Engineer: The binder, an antibody Fv, covers a mostly looped surface on a Burkholderiales protein, the thioredoxin-like negative regulator of GroEL.

The target sequence is MSAVLDLYCLCAEWCGTCREVRPTLEGLAAADAGLRLQWVDIEDEAERVGDLDIETFPTLLLAQGEQVLFFGPSLPQEAALRQLVLRAQEGRALQGAEPQAQALLQRLRG

The starting design is VH: DVQLQESGPGLVKPSQSLSLTCTVTGYSSTTFPLWNWIRQFPGNELEWMGYISYRGRTNYNPSLKSRISITRDTSKNQFFLQLNPVTTEDTATYYCARRPADIYDSHYWGQGTLVTVSA VL: DIKMTQSPSLMSASPGEKVTMTCSASSSIVIVYWYQQKPRSSPKPWIYLNSFLYSGVPARFSGSGSGTSYSLTISSMEAEDAATYYCQQSLNGTTTFGAGTKLEIK

In silico complex, binder last:
């Protein structure tokens, strides 16, 4: 059985794109028991985000367990978000598995 | 409206320090976007130099890291560029810029200031 | 660092022509931004996240691409579109720009 894919969406309340993307991601997670959405407000959760400066919203971290599969900005369209999730669920390492992203995942799981 | 204005000397001698100020008017907007310095060389090539973040953290272009410093004074709504030492290859138009995080955020670059590095 | 290569460096188009310019990345990226710059002006944000137009950008502009290849298209050239267009990426926190495509009106 495939492990659950965790999608951490790093966003800010003042970001209009983030407010638009949230229902899309919630819908994807509601339709797929293998996908777990975690919304991370970069201001409210500043200690968990750590020293990262988020330049572009939304920024996503996709992981299975302790393995980062994707870290970086994402297109806000549903088709792009769905495709990213599907590729990550296939177990392919997509991009962004650098030490910073692994450290972030550990803080987010913690 | 938020406006950005670059100021500083237009002529700097080689081996000296380049110092520029970006003054932000319209709002006290130091709490959320990234505040960038970008330069454009005489051949029109653009180079991102670095930013100072809403939390006061800096990130620099690796090619400049030994020579660059970006700081801010939140009480004056200003942020600063220092580049030391300079050569004639640092002759460029220098822009301060606020990059929008999304399509709803107001954004533009300042008008730019030409700095000539010449003996 | 990821190098962004724009082509052509210079092009001309008559009013009404379709214009396409490209931006290639030295390794795979996800997101490209485009800027329009006219003489004696600062660059203006034009297209973000590959295909979304900033406010005030005419609907005749579009953007597309994935992986290493991205493009900006003008469906029907107008005189006001004559400008230099730059692409930009910011993967891993560092920003790089293409060298620009200068678009002239015939």
């Amino acid at each position: 059985m495939s492990a659950v894919l965790d999608l951490y969406c790093l966003c800010a309340e003042w970001c209009g794109t983030c407010r638009e993307v949230r229902p899309t991601l919630e819908g994807l997670a509601a339709a797929d028991a293998g996908l777990r959405l975690q919304w991370v407000d970069i201001e409210d959760e500043a200690e968990r985000v750590g020293d990262l400066d988020i330049e572009t919203f939304p920024t996503l971290l996709l992981a299975q367990g302790e393995q980062v599969l994707f870290f970086g900005p994402s297109l806000p369209q549903e088709a792009a978000l769905r495709q990213l999730v599907l590729r990550a669920q296939e177990g392919r390492a997509l991009q962004g598995a650098e030490p910073q992203a692994q450290a972030l995942l550990q803080r987010l799981r913690g | 409206d938020v406006q950005l204005q670059e100021s500083g000397p237009g002529l700097v001698k080689p081996s000296q320090s380049l110092s520029l100020t970006c003054t932000v008017t319209g709002y006290s907007s130091t709490t959320f976007p990234l505040w960038n310095w970008i330069r454009q060389f005489p051949g029109n090539e653009l180079e991102w130099m670095g930013y100072i973040s809403y939390r006061g953290r800096t990130n620099y272009n690796p090619s400049l890291k030994s020579r660059i410093s970006i700081t801010r004074d939140t009480s004056k709504n200003q942020f600063f560029l220092q580049l030391n030492p300079v050569t004639t290859e640092d002759t460029a138009t220098y822009y301060c810029a606020r990059r929008p995080a999304d399509i709803y955020d107001s954004h533009y670059w300042g008008q730019g200031t030409l700095v000539t590095v010449s003996a | 660092d990821i190098k962004m290569t724009q082509s052509p460096s210079l092009m001309s188009a008559s009013p009404g022509e379709k214009v396409t310019m490209t931006c290639s990345a030295s390794s795979s990226i996800v997101i490209v931004y485009w800027y329009q710059q006219k003489p004696r002006s600062s660059p203006k944000p034009w297209i973000y996240l590959n295909s979304f137009l900033y406010s005030g950008v005419p609907a005749r502009f579009s953007g597309s691409g994935s992986g290493t290849s991205y493009s900006l298209t003008i469906s029907s050239m107008e005189a006001e579109d004559a400008a230099t267009y730059y692409c930009q990426q910011s993967l891993n926190g560092t920003t790089t720009f293409g060298a620009g495509t200068k678009l002239e009106i015939k």

Analyst: Every structure and outcome here is computed, and none comes from an assay. Numbering is sequential along each chain. Binder residues carry VH or VL; all others are the target's.

Engineer: Say whether a mutant combining VH Asp102 to Asn, VH Tyr104 to Phe and VL Leu49 to Met raises predicted binding.

Analyst: It doesn't; it lowers it sharply. In CDR-H3, VH Asp102 hydrogen-bonds to the Gly16 backbone and VH Tyr104 to Glu20, while VL Leu49 touches Pro76. Losing the charge or the hydroxyl may matter, but the mutant cannot be placed reliably, so no single mutation takes the blame.

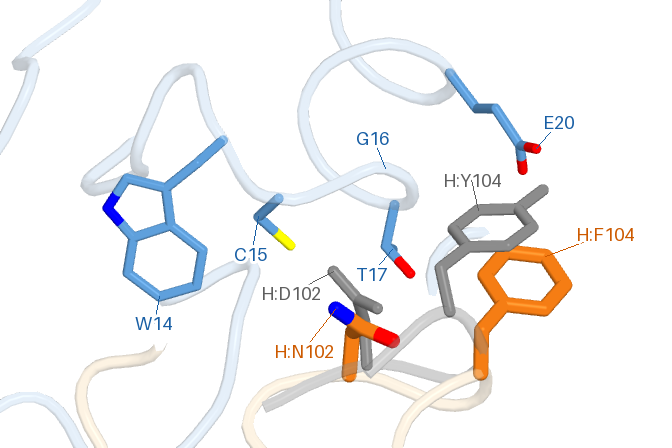
VH Asp102 to Asn and VH Tyr104 to Phe near Cys15, Gly16 and Glu20, with old side chains gray, new ones orange and target residues blue. Dashes in these pictures mark polar contacts in a single prediction; the text counts only contacts that most of the models share.

Engineer: What's your best estimate: does VL Asn92 to Arg strengthen, weaken or preserve binding?

Analyst: Preserves it, by this estimate. This CDR-L3 position goes from grazing Glu98 to forming a salt bridge with it, perhaps too peripheral to count.

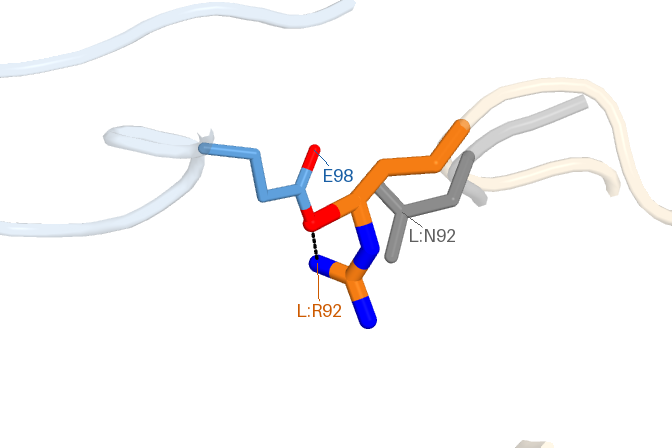
VL Asn92 to Arg beside Glu98.

Engineer: Relative to the running best, would VH Arg55 to Asn be expected to raise or lower binding?

Analyst: Neither, most likely. The CDR-H2 arginine hydrogen-bonds to the backbones of Gly50 and Leu52, whereas asparagine only brushes Asp53. Those bonds appear dispensable.

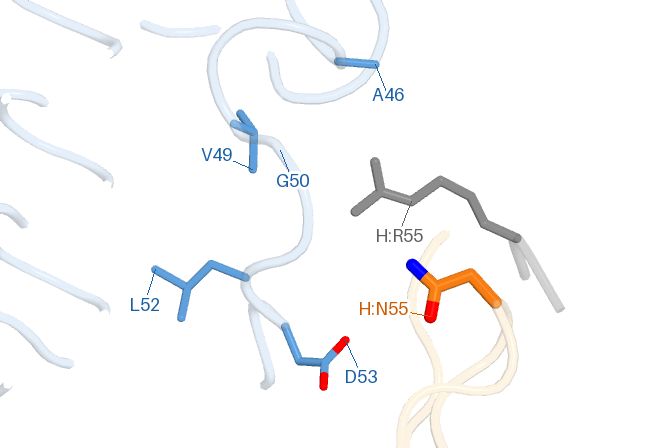
VH Arg55 to Asn near Gly50, Leu52 and Asp53.

Engineer: Give me a call on VH Ala101 to Leu, VL Val30 to Ile and VL Ser90 to Leu together: keep, cut, or indifferent?

Analyst: Keep; predicted binding improves, making this the running best. VH Leu101 retains the contacts with Trp14 and Phe57 and adds a backbone hydrogen bond to Phe57. VL Ile30 settles against Phe70 and Leu75, while VL Leu90 makes no lasting contact. VH Arg99 trades its Glu55 salt bridge for hydrogen bonds to Thr56 and the Glu55 backbone. Better hydrophobic packing is plausible, but the credit stays with the group.

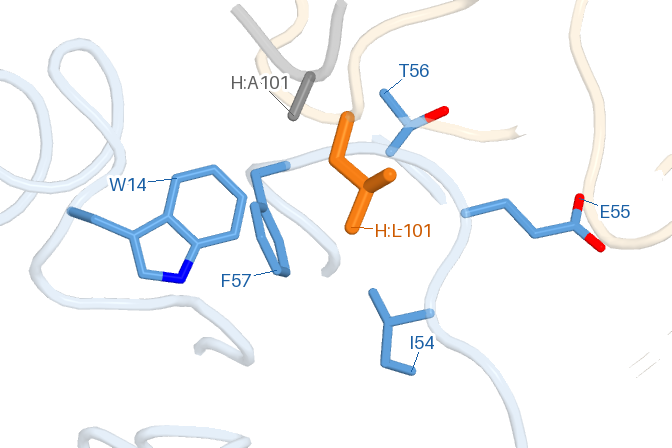
VH Ala101 to Leu near Trp14 and Phe57.

Engineer: Would VH Tyr51 to Asn help or hurt the interaction?

Analyst: Hurt, as modelled. This CDR-H2 tyrosine lies against Glu55 and hydrogen-bonds to it. Asparagine hardly reaches, and the binder shifts, suggesting that the longer side chain helps hold it in place.

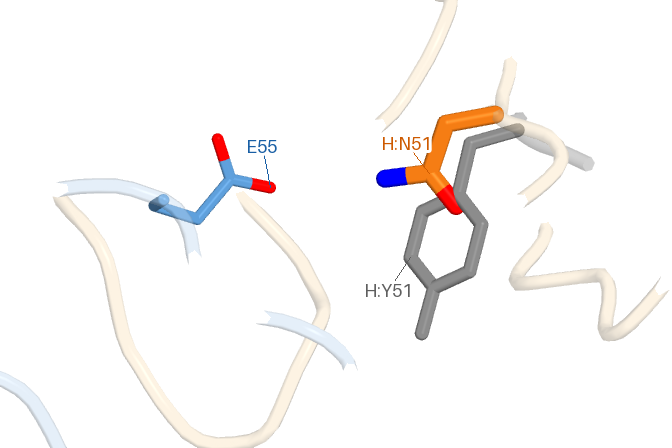
VH Tyr51 to Asn beside Glu55, with the old binder laid onto the new pose.

Engineer: Your verdict on VL Leu49 to Ile: a help, a hindrance, or neither?

Analyst: Neither, by the prediction. Both isomers rest against Leu75 from CDR-L2, so either hydrophobic shape seems to serve.

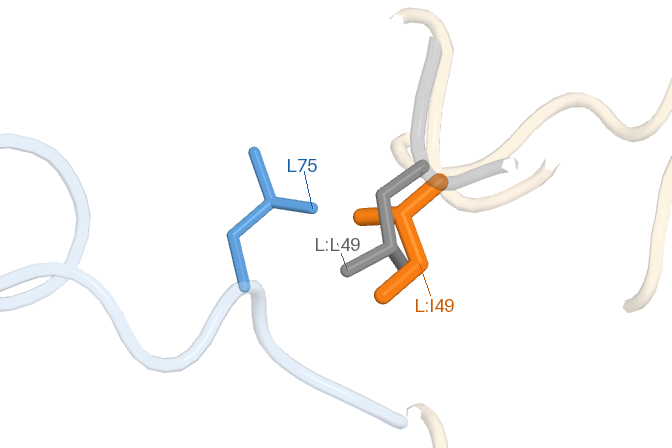
VL Leu49 to Ile beside Leu75.

Engineer: Say whether combining VH Leu34 to Ile, VH Leu101 to Tyr and VH Asp102 to Ile raises predicted binding.

Analyst: It doesn't; it falls steeply, and no dependable pose emerges. VH Leu34 normally touches Glu55, and VH Leu101 meets Trp14 and Phe57. VH Asp102 hydrogen-bonds to the backbones of Gly16 and Thr17 at the start of a helix, a classic place for aspartate. Isoleucine's side chain cannot do that, making it a suspect, though it is not isolated.

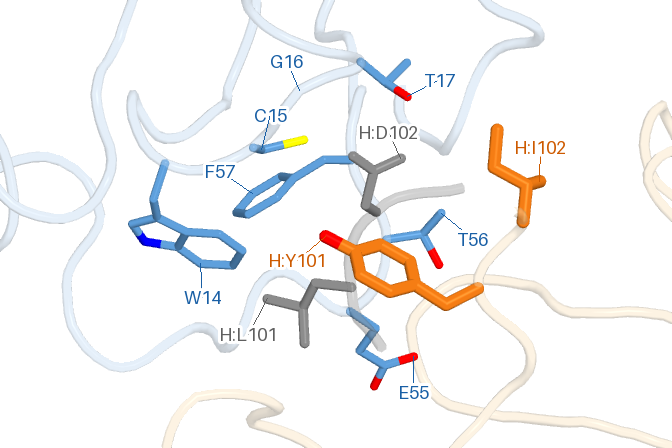
VH Leu101 to Tyr and VH Asp102 to Ile near Trp14, Gly16, Thr17 and Phe57, with the mutant laid onto the earlier pose.

Engineer: Does VH Arg57 to Lys strengthen, weaken or preserve binding?

Analyst: Preserves it, by this estimate. Lysine keeps the Asp51 backbone bond and the Asp53 contact, and forms a salt bridge with Asp51. Either positive side chain seems to suit this acidic loop.

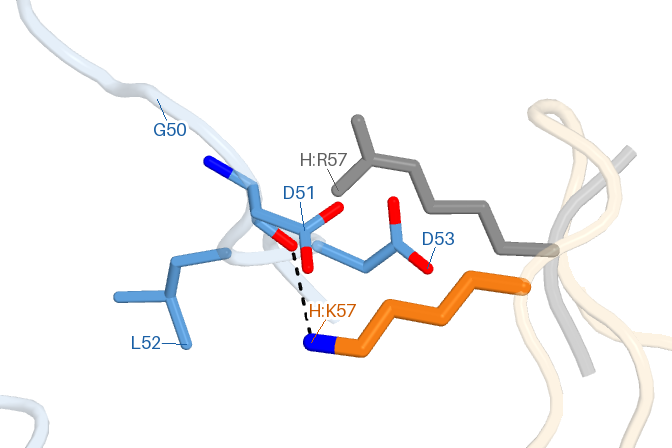
VH Arg57 to Lys near Asp51 and Asp53.

Engineer: Would VH Tyr104 to Arg be expected to raise or lower binding?

Analyst: Raise it, most likely, so it joins the running best. By this point the tyrosine touches Thr17 and Pro76 but no longer bonds to Glu20. Arginine keeps those contacts and adds a salt bridge with Glu20, the probable source of the gain.

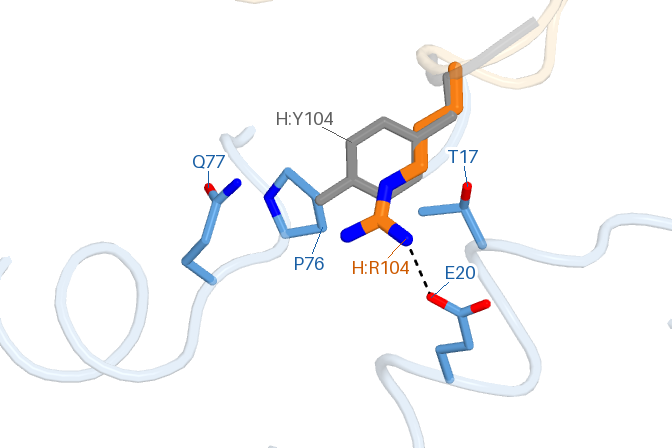
VH Tyr104 to Arg near Thr17, Glu20 and Pro76.

Engineer: Give me a call on VL Gly93 to Ser: keep, cut, or indifferent?

Analyst: Indifferent; predicted binding is flat, so glycine stays. Its backbone hydrogen bond to Glu55 fades to a glancing contact, at no apparent net cost.

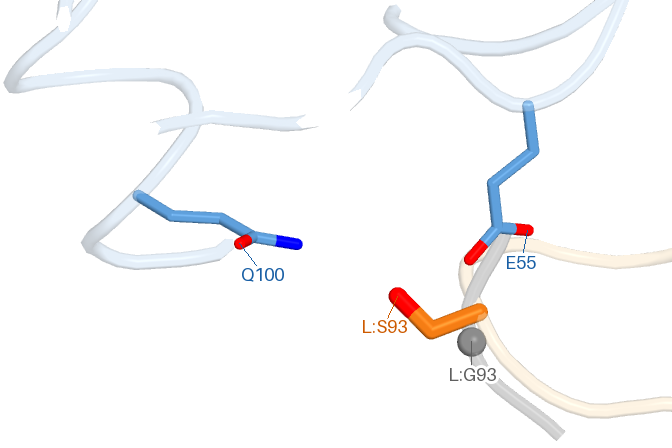
VL Gly93 to Ser near Glu55.

Engineer: Would VH Thr31 to Val, VH Ser53 to Met and VH Leu101 to Tyr together help or hurt?

Analyst: Hurt, the prediction says. VH Val31 loses touch with Trp14, and VH Met53 still meets Asp53 but lacks serine's hydrogen bond. VH Tyr101 retains leucine's contacts. The lost interactions may be responsible, though the three mutations cannot be separated.

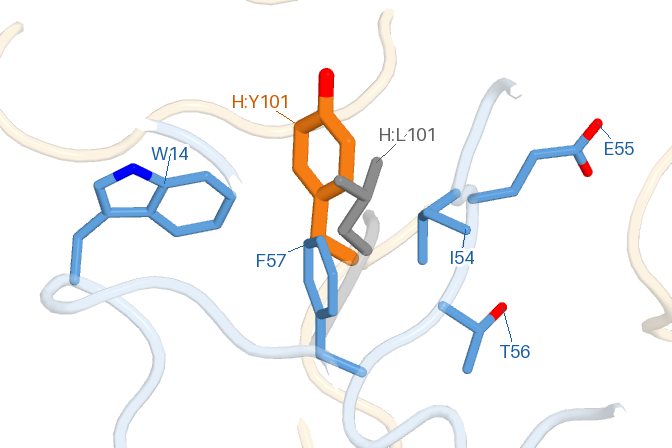
VH Leu101 to Tyr near Trp14, Glu55 and Phe57.

Engineer: Your verdict on VL Asn92 to Tyr: a help, a hindrance, or neither?

Analyst: A predicted help, and it enters the running best. The contacts don't explain why: like the asparagine, tyrosine only skims Phe71 and Pro73.

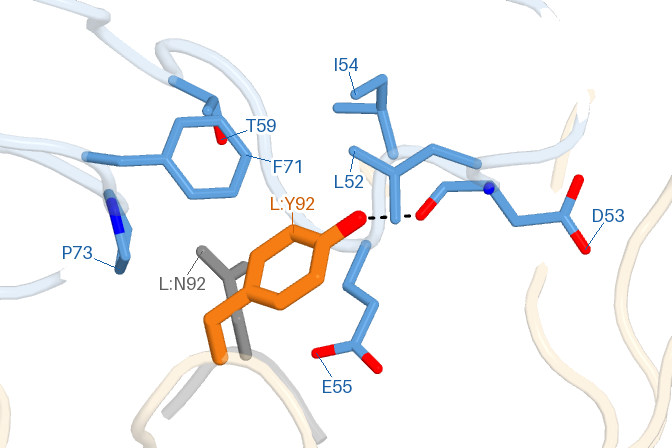
VL Asn92 to Tyr near Phe71 and Pro73.

Engineer: Say whether VH Ile103 to Glu raises predicted binding.

Analyst: It doesn't; it lowers it. The CDR-H3 isoleucine nestles against Thr56, Phe57 and Pro76, its backbone bonded to that of Phe57. Glutamate gives this up for a hydrogen bond to Thr56. A charge probably fits poorly in this largely nonpolar spot.

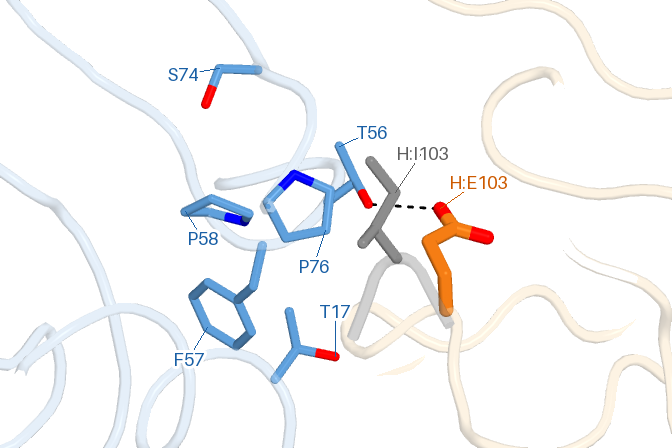
VH Ile103 to Glu near Thr56, Phe57 and Pro76.

Engineer: Does VH Arg104 to Trp strengthen, weaken or preserve binding?

Analyst: Weakens it greatly, by this estimate. Tryptophan still touches Thr17 and Pro76, and even hydrogen-bonds to Thr17, but the Glu20 salt bridge disappears. As with tyrosine, an aromatic ring seems a poor substitute for that charge pairing.

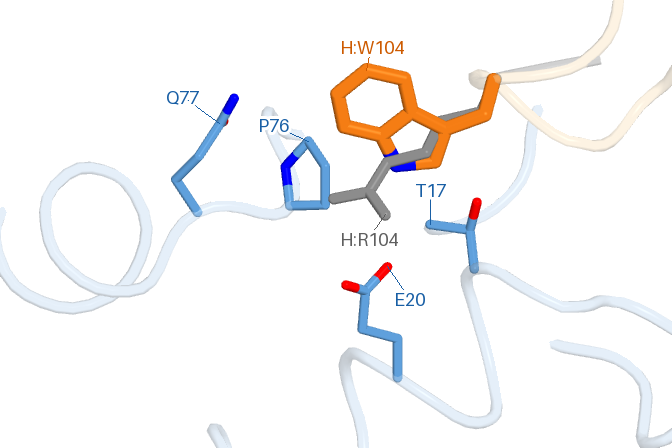
VH Arg104 to Trp near Thr17, Glu20 and Pro76.

Engineer: Would combining VH Tyr51 to Arg, VH Ile103 to Gln and VL Tyr92 to Lys be expected to raise or lower binding?

Analyst: Lower it, most likely by a wide margin. VH Arg51 forms a salt bridge with Glu55 but loses tyrosine's packing. VH Gln103 hydrogen-bonds to the Phe57 and Ser74 backbones but leaves Pro76, and VL Lys92 finds no stable partner. The new polar bonds apparently fail to compensate, though each mutation's share is unknown.

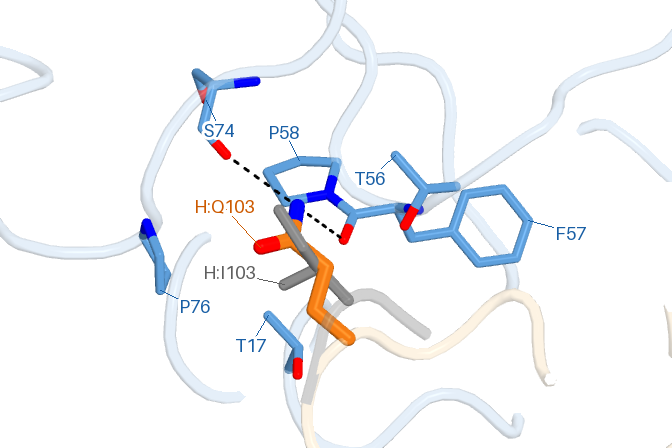
VH Ile103 to Gln near Thr56, Phe57, Ser74 and Pro76.

Engineer: Give me a call on VH Ile103 to Ala, VL Asn50 to Ala and VL Tyr92 to Arg together: keep, cut, or indifferent?

Analyst: Cut; predicted binding worsens. VH Ala103 loses isoleucine's contacts, and VL Ala50 loses a faint one with Leu75. VL Arg92 reaches Phe71 and hydrogen-bonds to Gln100. Missing bulk at VH position 103 is a plausible cause, but it isn't tested alone.

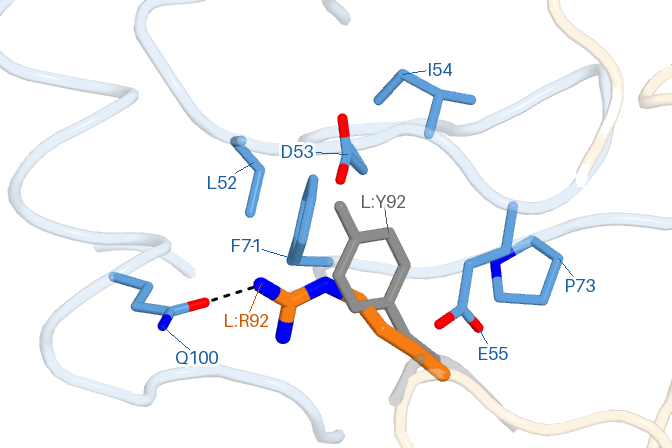
VL Tyr92 to Arg near Phe71 and Gln100.

Engineer: Which design comes out best overall?

Analyst: The one carrying VH Leu101, VH Arg104, VL Ile30, VL Leu90 and VL Tyr92. It is predicted to bind far better than the start, with a confidently modelled interface.

Its sequence is VH: DVQLQESGPGLVKPSQSLSLTCTVTGYSSTTFPLWNWIRQFPGNELEWMGYISYRGRTNYNPSLKSRISITRDTSKNQFFLQLNPVTTEDTATYYCARRPLDIRDSHYWGQGTLVTVSA VL: DIKMTQSPSLMSASPGEKVTMTCSASSSIIIVYWYQQKPRSSPKPWIYLNSFLYSGVPARFSGSGSGTSYSLTISSMEAEDAATYYCQQLLYGTTTFGAGTKLEIK

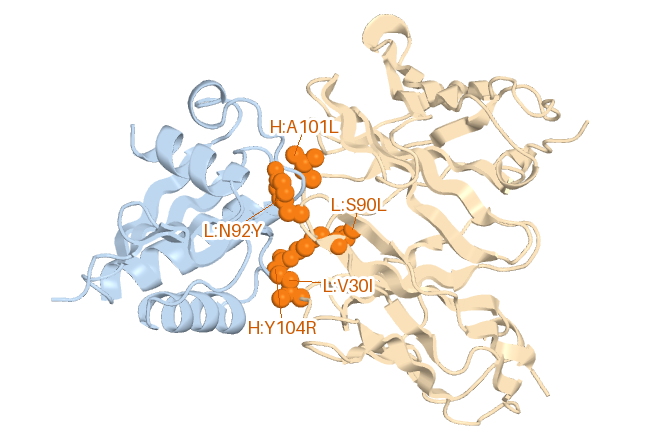
The final complex, with the target pale blue, the binder pale orange and side chains that differ from the start as orange spheres.

Engineer: What does this target want from a binder?

Analyst: The predictions favor a CDR-H3 that alternates hydrophobic and charged side chains. VH Leu101 and VH Ile103 lie against Phe57 and bond to its backbone, VH Asp102 caps the helix at Gly16 and Thr17, and VH Arg104 pairs with Glu20. The evidence for the leucine and aspartate comes only from combined mutations.

Along the acidic loop, they favor VH Tyr51 at Glu55 and, less certainly, the hydroxyl of VH Ser53 at Asp53. VH position 57 accepts arginine or lysine. VL position 49 takes leucine or isoleucine against Leu75, and tyrosine is preferred at VL position 92 for unclear reasons.

They argue against shortening VH Tyr51, putting an acid at VH position 103 or an aromatic at VH position 104, and assuming that any new salt bridge will help.